The target was a DUF2505 domain-containing protein from Actinomycetota.

Target sequence: MRRSGSSAETGYHSPVGRIGKTSLMEILCKHTFDAPIEACWDMFHDPASHEAKFIAMGHRDLEVISCDETETSLRIVIDRLVDVEVPGFAKRIIKPTNTLRSTDEWRSNGDGTYSGNFELVTKGVPIQITGSTALAQAAGKKSATPTLYEVRIELSVNVPLIGGKIANFSKGIVTDQLEMEFKLGDDWLASH

Starting minibinder: SRRMTPEEFREFFKGLAKEVTEERRRQLEEAGKSEEEIEEAIFDSLEALLQALNVAYYGFSRY

The predicted pose of the binder on its target:
């Protein structure tokens, strides 16, 4: 198993508002980029890095729906086609591909830190993934100061009675995916 | 770090589906639901499970 300064903290939260019809799982993950914070910001602020990420994951037919960039912010919305696995009983209902829409927002906070938020939407699917991100300079003794990257994910499953169980199964997968995606960030920073 | 093959994903799903099916059936039998209602609810739950796992495994990315 690869180790690159990442850590993950996961938990299950059941919203109490309306009688438990929605199950909310919060996942907190941390990663240390071996790069200065300005390089990490440049990565997340660059629309090309978001596209390269999905290409590296093998997603197809990427379409940039919108991209609004300023010196201190980015909002990018990308659709892409993802091949999924559908067992025989579900093939009449679920296509073997999904179009997924990701919204990523990033901004300079004006104090040398950076933050963002994201949403992953799949139409007609009772799961929503949203969250927030943060970059801050980690304490370090070397000339290249490491950057702390924090990701907070809210995973909600809107299925009565068993949404919490489904959310619990999903959190392990999401955590494993975060470790893989942190490596893509490491690779980008090493080559740019 | 290695992604599951399609066959490995299907086996992973089948294990979880068994758990969901057993729990859903137990709950609905205790609630007095008919066999048709139980079967429909199980199918809907398995569809939701499959869709959630596919989004989590194939669609989620954050770096």
């Amino acid at each position: 198993m690869r180790r690159s300064g990442s850590s993950a903290e996961t938990g299950y939260h059941s919203p109490v508002g309306r009688i438990g019809k929605t199950s909310l799982m919060e996942i907190l993950c941390k990663h240390t980029f071996d790069a200065p914070i300005e390089a990490c910001w440049d990565m997340f602020h660059d629309p090309a890095s978001h596209e390269a990420k999905f290409i590296a994951m093998g997603h197809r037919d990427l379409e940039v729906i919108s991209c609004d960039e300023t010196e201190t912010s980015l909002r990018i919305v990308i659709d892409r086609l993802v091949d999924v696995e559908v067992p025989g009983f579900a093939k009449r209902i679920i296509k073997p591909t999904n179009t997924l829409r990701s919204t990523d927002e990033w901004r300079s906070n004006g104090d040398g830190t950076y933050s963002g938020n994201f949403e992953l939407v799949t139409k007609g699917v009772p799961i929503q993934i949203t969250g927030s991100t943060a970059l801050a300079q980690a304490a370090g003794k070397k000339s290249a100061t490491p950057t702390l990257y924090e990701v907070r994910i809210e995973l909600s499953v809107n299925v009565p009675l068993i949404g919490g169980k489904i959310a619990n199964f999903s959190k392990g997968i999401v955590t494993d995916q975060l470790e893989m995606e942190f490596k893509l960030g490491d690779d980008w920073l090493a080559s740019h | 770090s290695r992604r599951m093959t399609p066959e490995e994903f299907r086996e992973f799903f089948k294990g979880l589906a068994k758990e969901v099916t057993e729990e859903r059936r137990r709950q609905l039998e205790e609630a007095g639901k008919s066999e048709e209602e139980i079967e429909e609810a199980i199918f809907d739950s398995l569809e939701a499970l499959l869709q959630a796992l596919n989004v989590a495994y194939y669609g989620f990315s954050r770096y």

All structures and changes in binding described here were computed, and none was measured.

The first design carried S61L, in the binder's C-terminal loop, and scored below the starting sequence. The serine had rested against target M57 and hydrogen-bonded to target E181. Leucine cannot make that side-chain bond, which may explain the drop, but the variant could not be placed reliably enough to read its contacts.

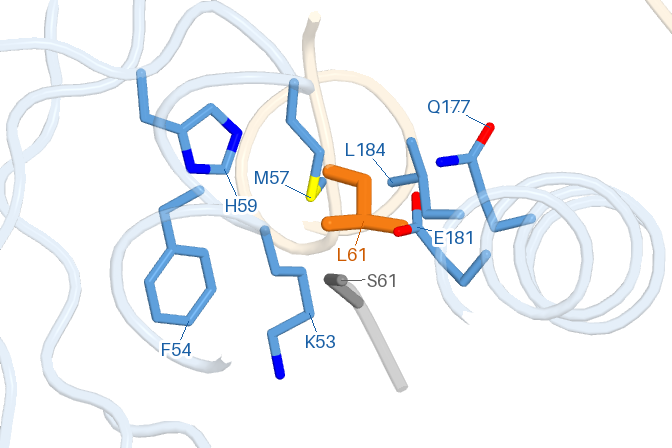
S61L laid onto the earlier design's pose, with the old side chain in gray, the new one in orange and target residues including K53, M57 and E181 in blue. Throughout, dashed lines are the polar contacts of just the one model drawn; the text counts only contacts that most of the models share.

V55I, in the binder's second helix, scored about level with the parent sequence and was not kept. Valine touched target L120 and I127, whereas isoleucine met T122 and V125, apparently trading one patch for another of similar value.

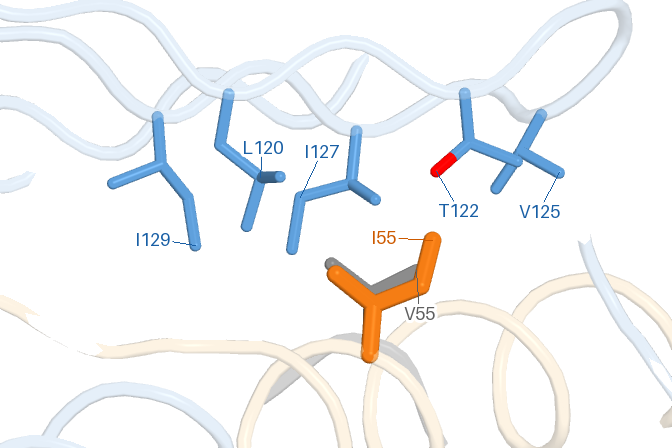
V55I among target L120, T122, V125 and I127.

E47V, earlier in that helix, was expected to help and became part of the parent sequence. Both side chains lay against target I94, but a nonpolar valine probably suited that neighbor better than a carboxylate, which is costly to shield from water. Elsewhere, binder Q27 gained a hydrogen bond to the backbone of target L161, while binder R24 lost its contact with that residue.

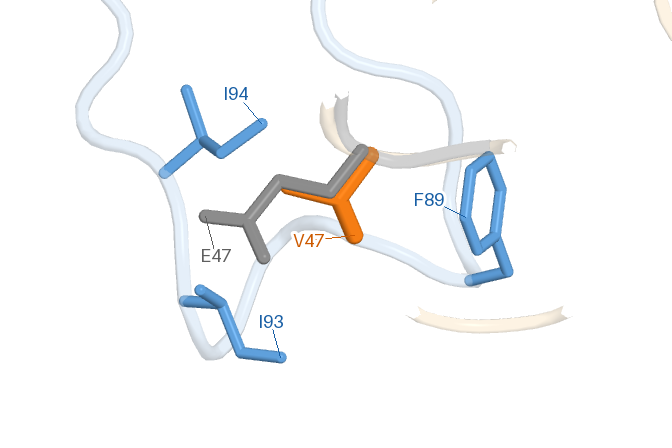
E47V beside target F89, I93 and I94.

With L49F, also in the second helix, predicted binding hardly moved, so leucine stayed. Phenylalanine kept the contact with target I166 and added target F169. Binder V20 lost its own contact with F169, however, so the two effects may have cancelled.

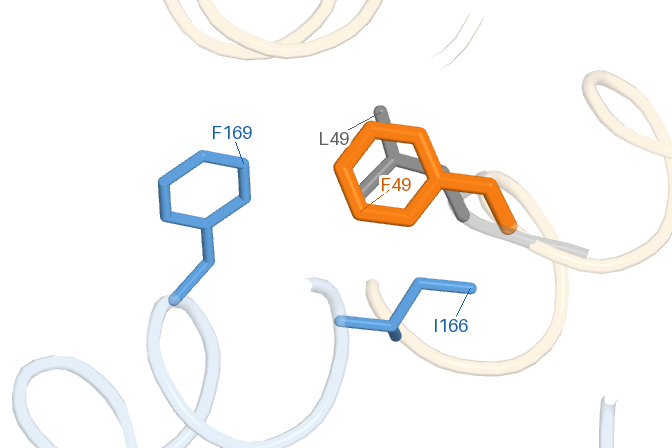
L49F next to target I166 and F169.

R62W, in the C-terminal loop, was expected to hurt. Arginine had formed a salt bridge with target D104 and touched F118 and L178, though it sat near the like charge of target K53. Tryptophan kept those hydrophobic contacts and added target V151, but gave up the salt bridge. Its large, rigid ring may have been an awkward fit for the site.

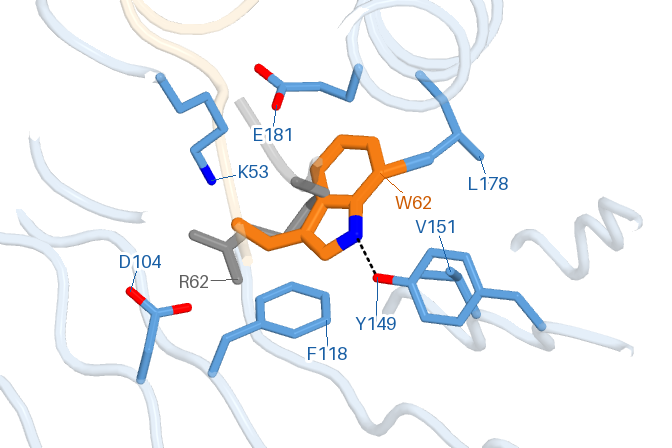
R62W with target K53, D104, F118, V151 and L178.

The Y58W design, altered near the end of the second helix, scored much like the parent sequence and was set aside. Either ring lay against target V84 and E85, and the backbone hydrogen bond to target H59 persisted. The larger aromatic seemed to offer nothing extra.

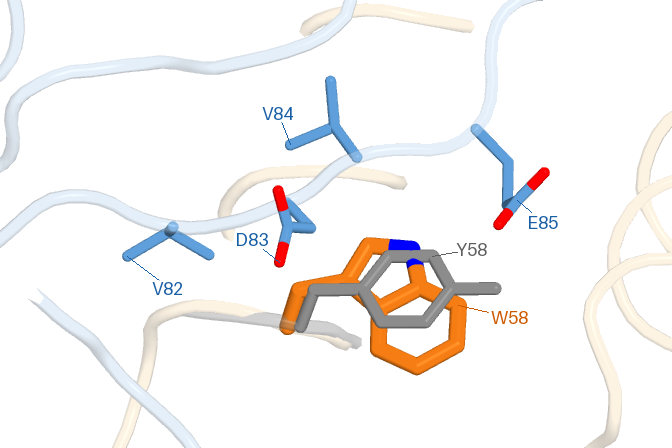
Y58W alongside target V82, D83, V84 and E85.

Q51F, in the middle of the second helix, scored far below the parent sequence. Glutamine had nestled against target I94 and V125. No dependable bound arrangement emerged for the variant, so its contacts could not explain the result, although a bulky ring may have been hard to accommodate.

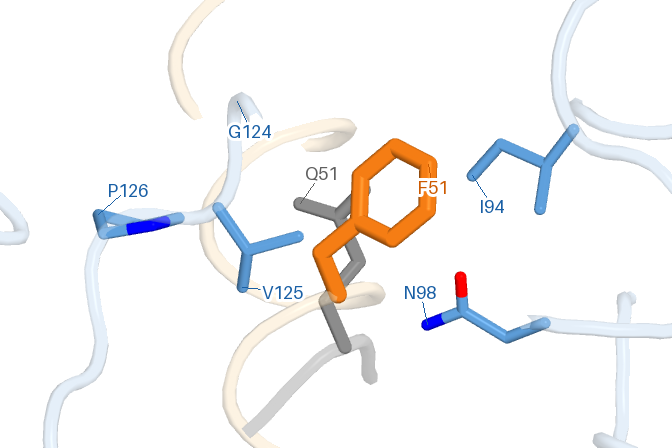
Q51F near target I94, G124, V125 and P126.

Q51M, at the same position, was also expected to hurt, and glutamine remained. Methionine preserved the contacts with target I94 and V125 and even reached P126, so lost packing was not an evident cause. Both replacements removed a polar amide, which suggested that this group mattered despite its hydrophobic neighbors.

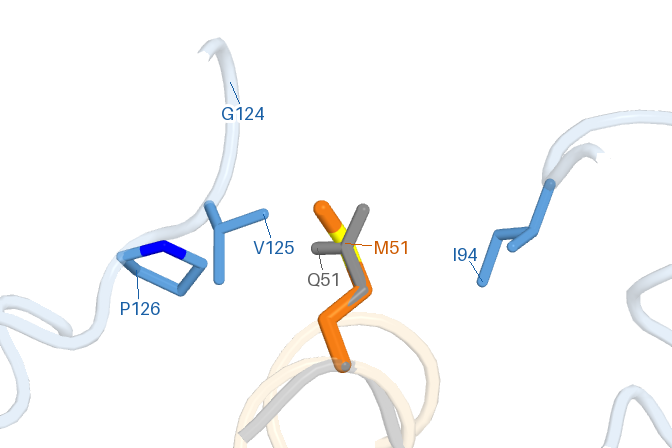
Q51M with target I94, G124, V125 and P126.

Back in the C-terminal loop, R62I scored above the parent sequence and was carried forward. Isoleucine gave up the salt bridge with target D104, but it fitted against target F118, V151 and L178 and removed the positive charge near target K53. Neighboring binder S61 also gained a hydrogen bond to K53. Tryptophan had removed the charge and reached the same hydrophobic residues, so the compact aliphatic shape was probably important too.

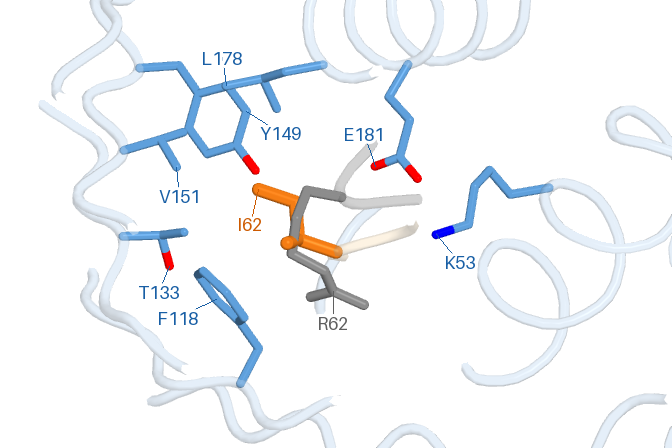
R62I among target K53, F118, V151 and L178.

L16A, in the first helix, was expected to help, and it joined the parent sequence. Alanine still touched target F169, as leucine had. Meanwhile, binder R3 gained packing against target Q177 and M180, and binder M4 against target I173, while some contacts with target E85, P87 and F89 disappeared. The smaller side chain may have let the helix settle differently against the target.

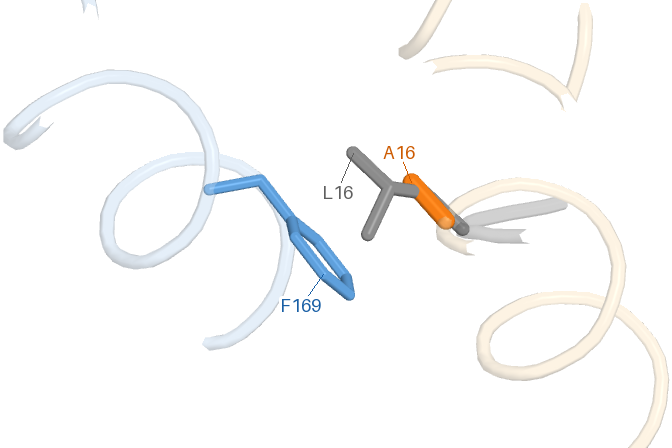
L16A facing target F169.

A design with A52V, in the second helix, scored above the parent sequence and replaced it. Alanine had reached only target I127, whereas valine also met P126, V157 and I166. The added methyl groups plausibly filled spare room in a hydrophobic hollow, outweighing contacts lost by binder L53, V55 and F60.

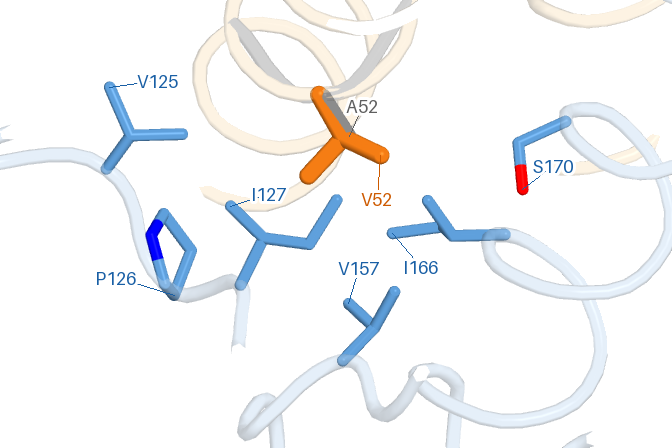
A52V surrounded by target P126, I127, V157 and I166.

V47I made no appreciable difference to predicted binding, and valine was retained. Isoleucine extended the contact from target I94 to A90 and I93 as well. Taken with E47V, this suggested that exchanging the charge for a nonpolar group counted for more than adding further surface.

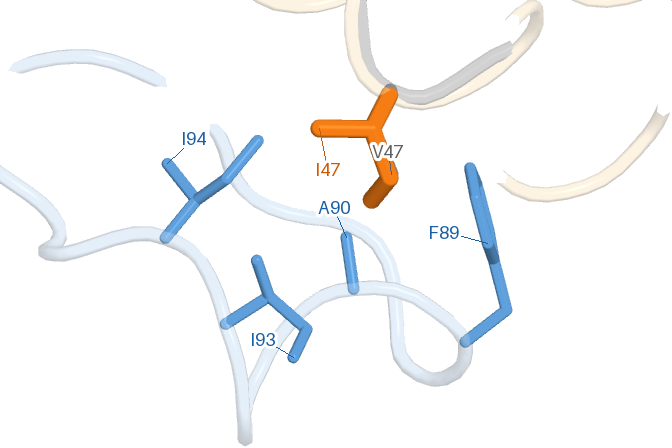
V47I beside target F89, A90, I93 and I94.

The first-helix mutation A16W was expected to hurt badly. Tryptophan still contacted target F169, but binder S1 lost its hydrogen bond to target D176, and binder M4 and F9 came away from target I173. Alanine had beaten both leucine and tryptophan here, consistent with bulk at this position propping the binder's N-terminal end away from the target helix.

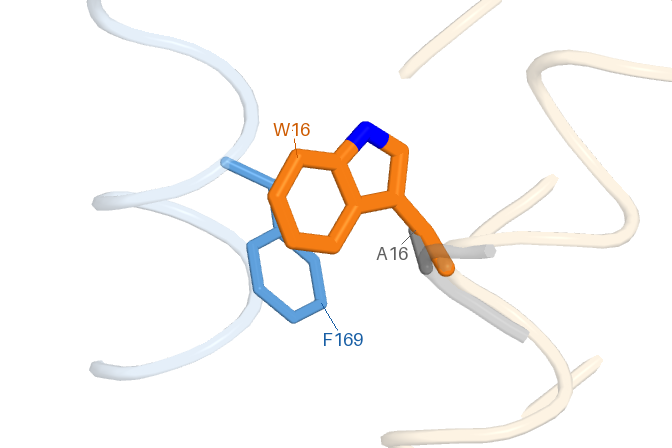
A16W against target F169.

At the binder's last residue, Y63F scored on a par with the parent sequence and was not adopted. Both rings sat among target F44, S49, H50 and K53, with phenylalanine also touching M43. The tyrosine hydroxyl therefore appeared to contribute little.

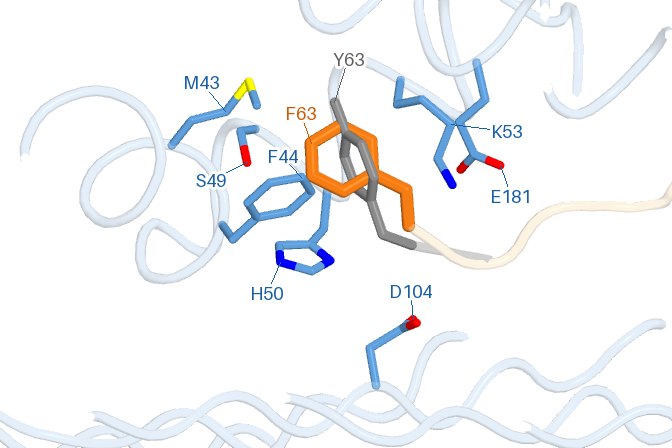
Y63F amid target M43, F44, S49, H50 and K53.

L53A, in the second helix, scored below the parent sequence. Leucine had leaned on target F169 and S170, while alanine only grazed target I173. Shortening this side chain probably left a gap against the target helix, in contrast to position 16, where alanine could still reach its partner.

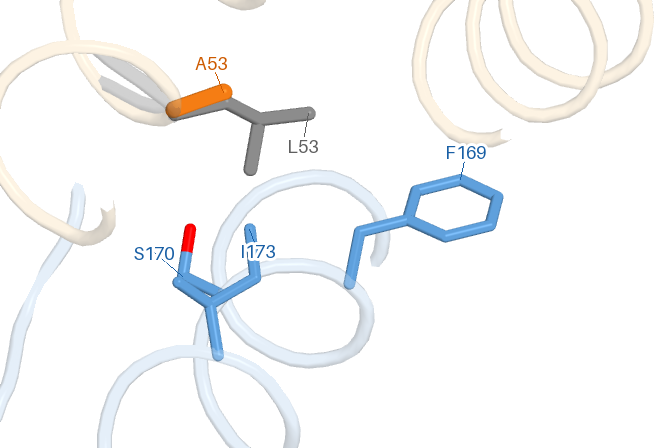
L53A opposite target F169, S170 and I173.

L46M, in the same helix, was expected to hurt, so leucine stayed. Both residues touched target F89, and binder V20 gained a contact with target F169, leaving no clear explanation in the contacts. One possibility was the greater cost of holding a flexible methionine still.

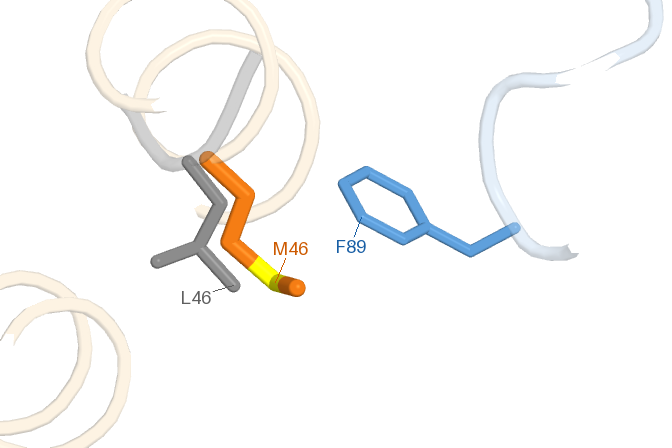
L46M next to target F89.

The neighboring mutation S45I scored below the parent sequence and was dropped. Serine had only skimmed target I162 and I166, and isoleucine made similarly marginal contact with V159 and I162. Binder S1 lost its bond to target D176, and binder M4 and F9 left target I173. The extra bulk may have shifted the binder without supplying useful packing of its own.

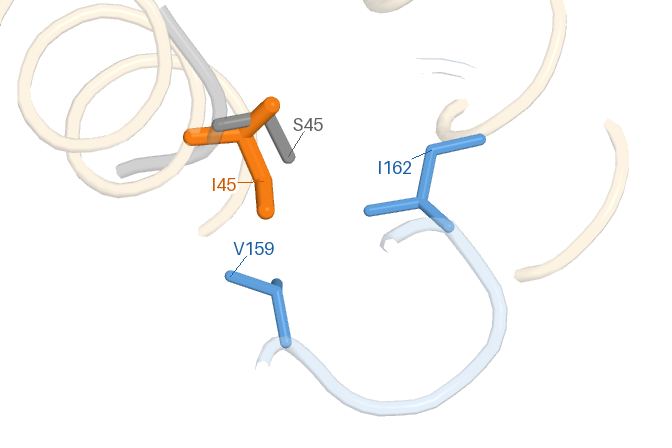
S45I near target V159 and I162.

The best design overall combined L16A, E47V, A52V and R62I. It scored far above the starting sequence, and its interface was predicted with confidence.

Final minibinder: SRRMTPEEFREFFKGAAKEVTEERRRQLEEAGKSEEEIEEAIFDSLVALLQVLNVAYYGFSIY

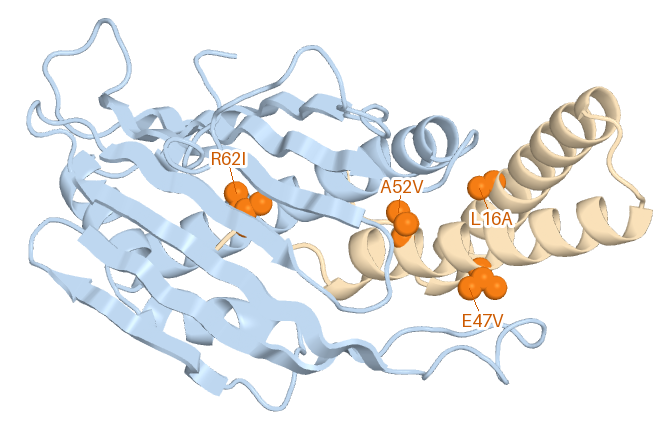
The whole final complex, with the target in pale blue, the binder in pale orange and the side chains changed by L16A, E47V, A52V and R62I as orange spheres.

For this target, the predictions favored nonpolar side chains sized to their sites. On the binder's second helix, that meant valine or isoleucine at 47 against target I94, valine at 52 among target P126, I127, V157 and I166, and leucines at 46 and 53 against target F89 and F169, respectively. On the first helix, they preferred a small residue at 16. In the C-terminal loop, they favored isoleucine at 62 against target F118, V151 and L178, and accepted either tyrosine or phenylalanine at 63.

They also favored keeping binder Q51 and S61 polar. In the final model, Q51 hydrogen-bonded to the backbone of target G124, and S61 to target K53 and E181. The choices to avoid were large aromatics at binder positions 16, 51 and 62, glutamate at 47 and isoleucine at 45, while larger side chains at 49, 55 and 58 brought no predicted benefit.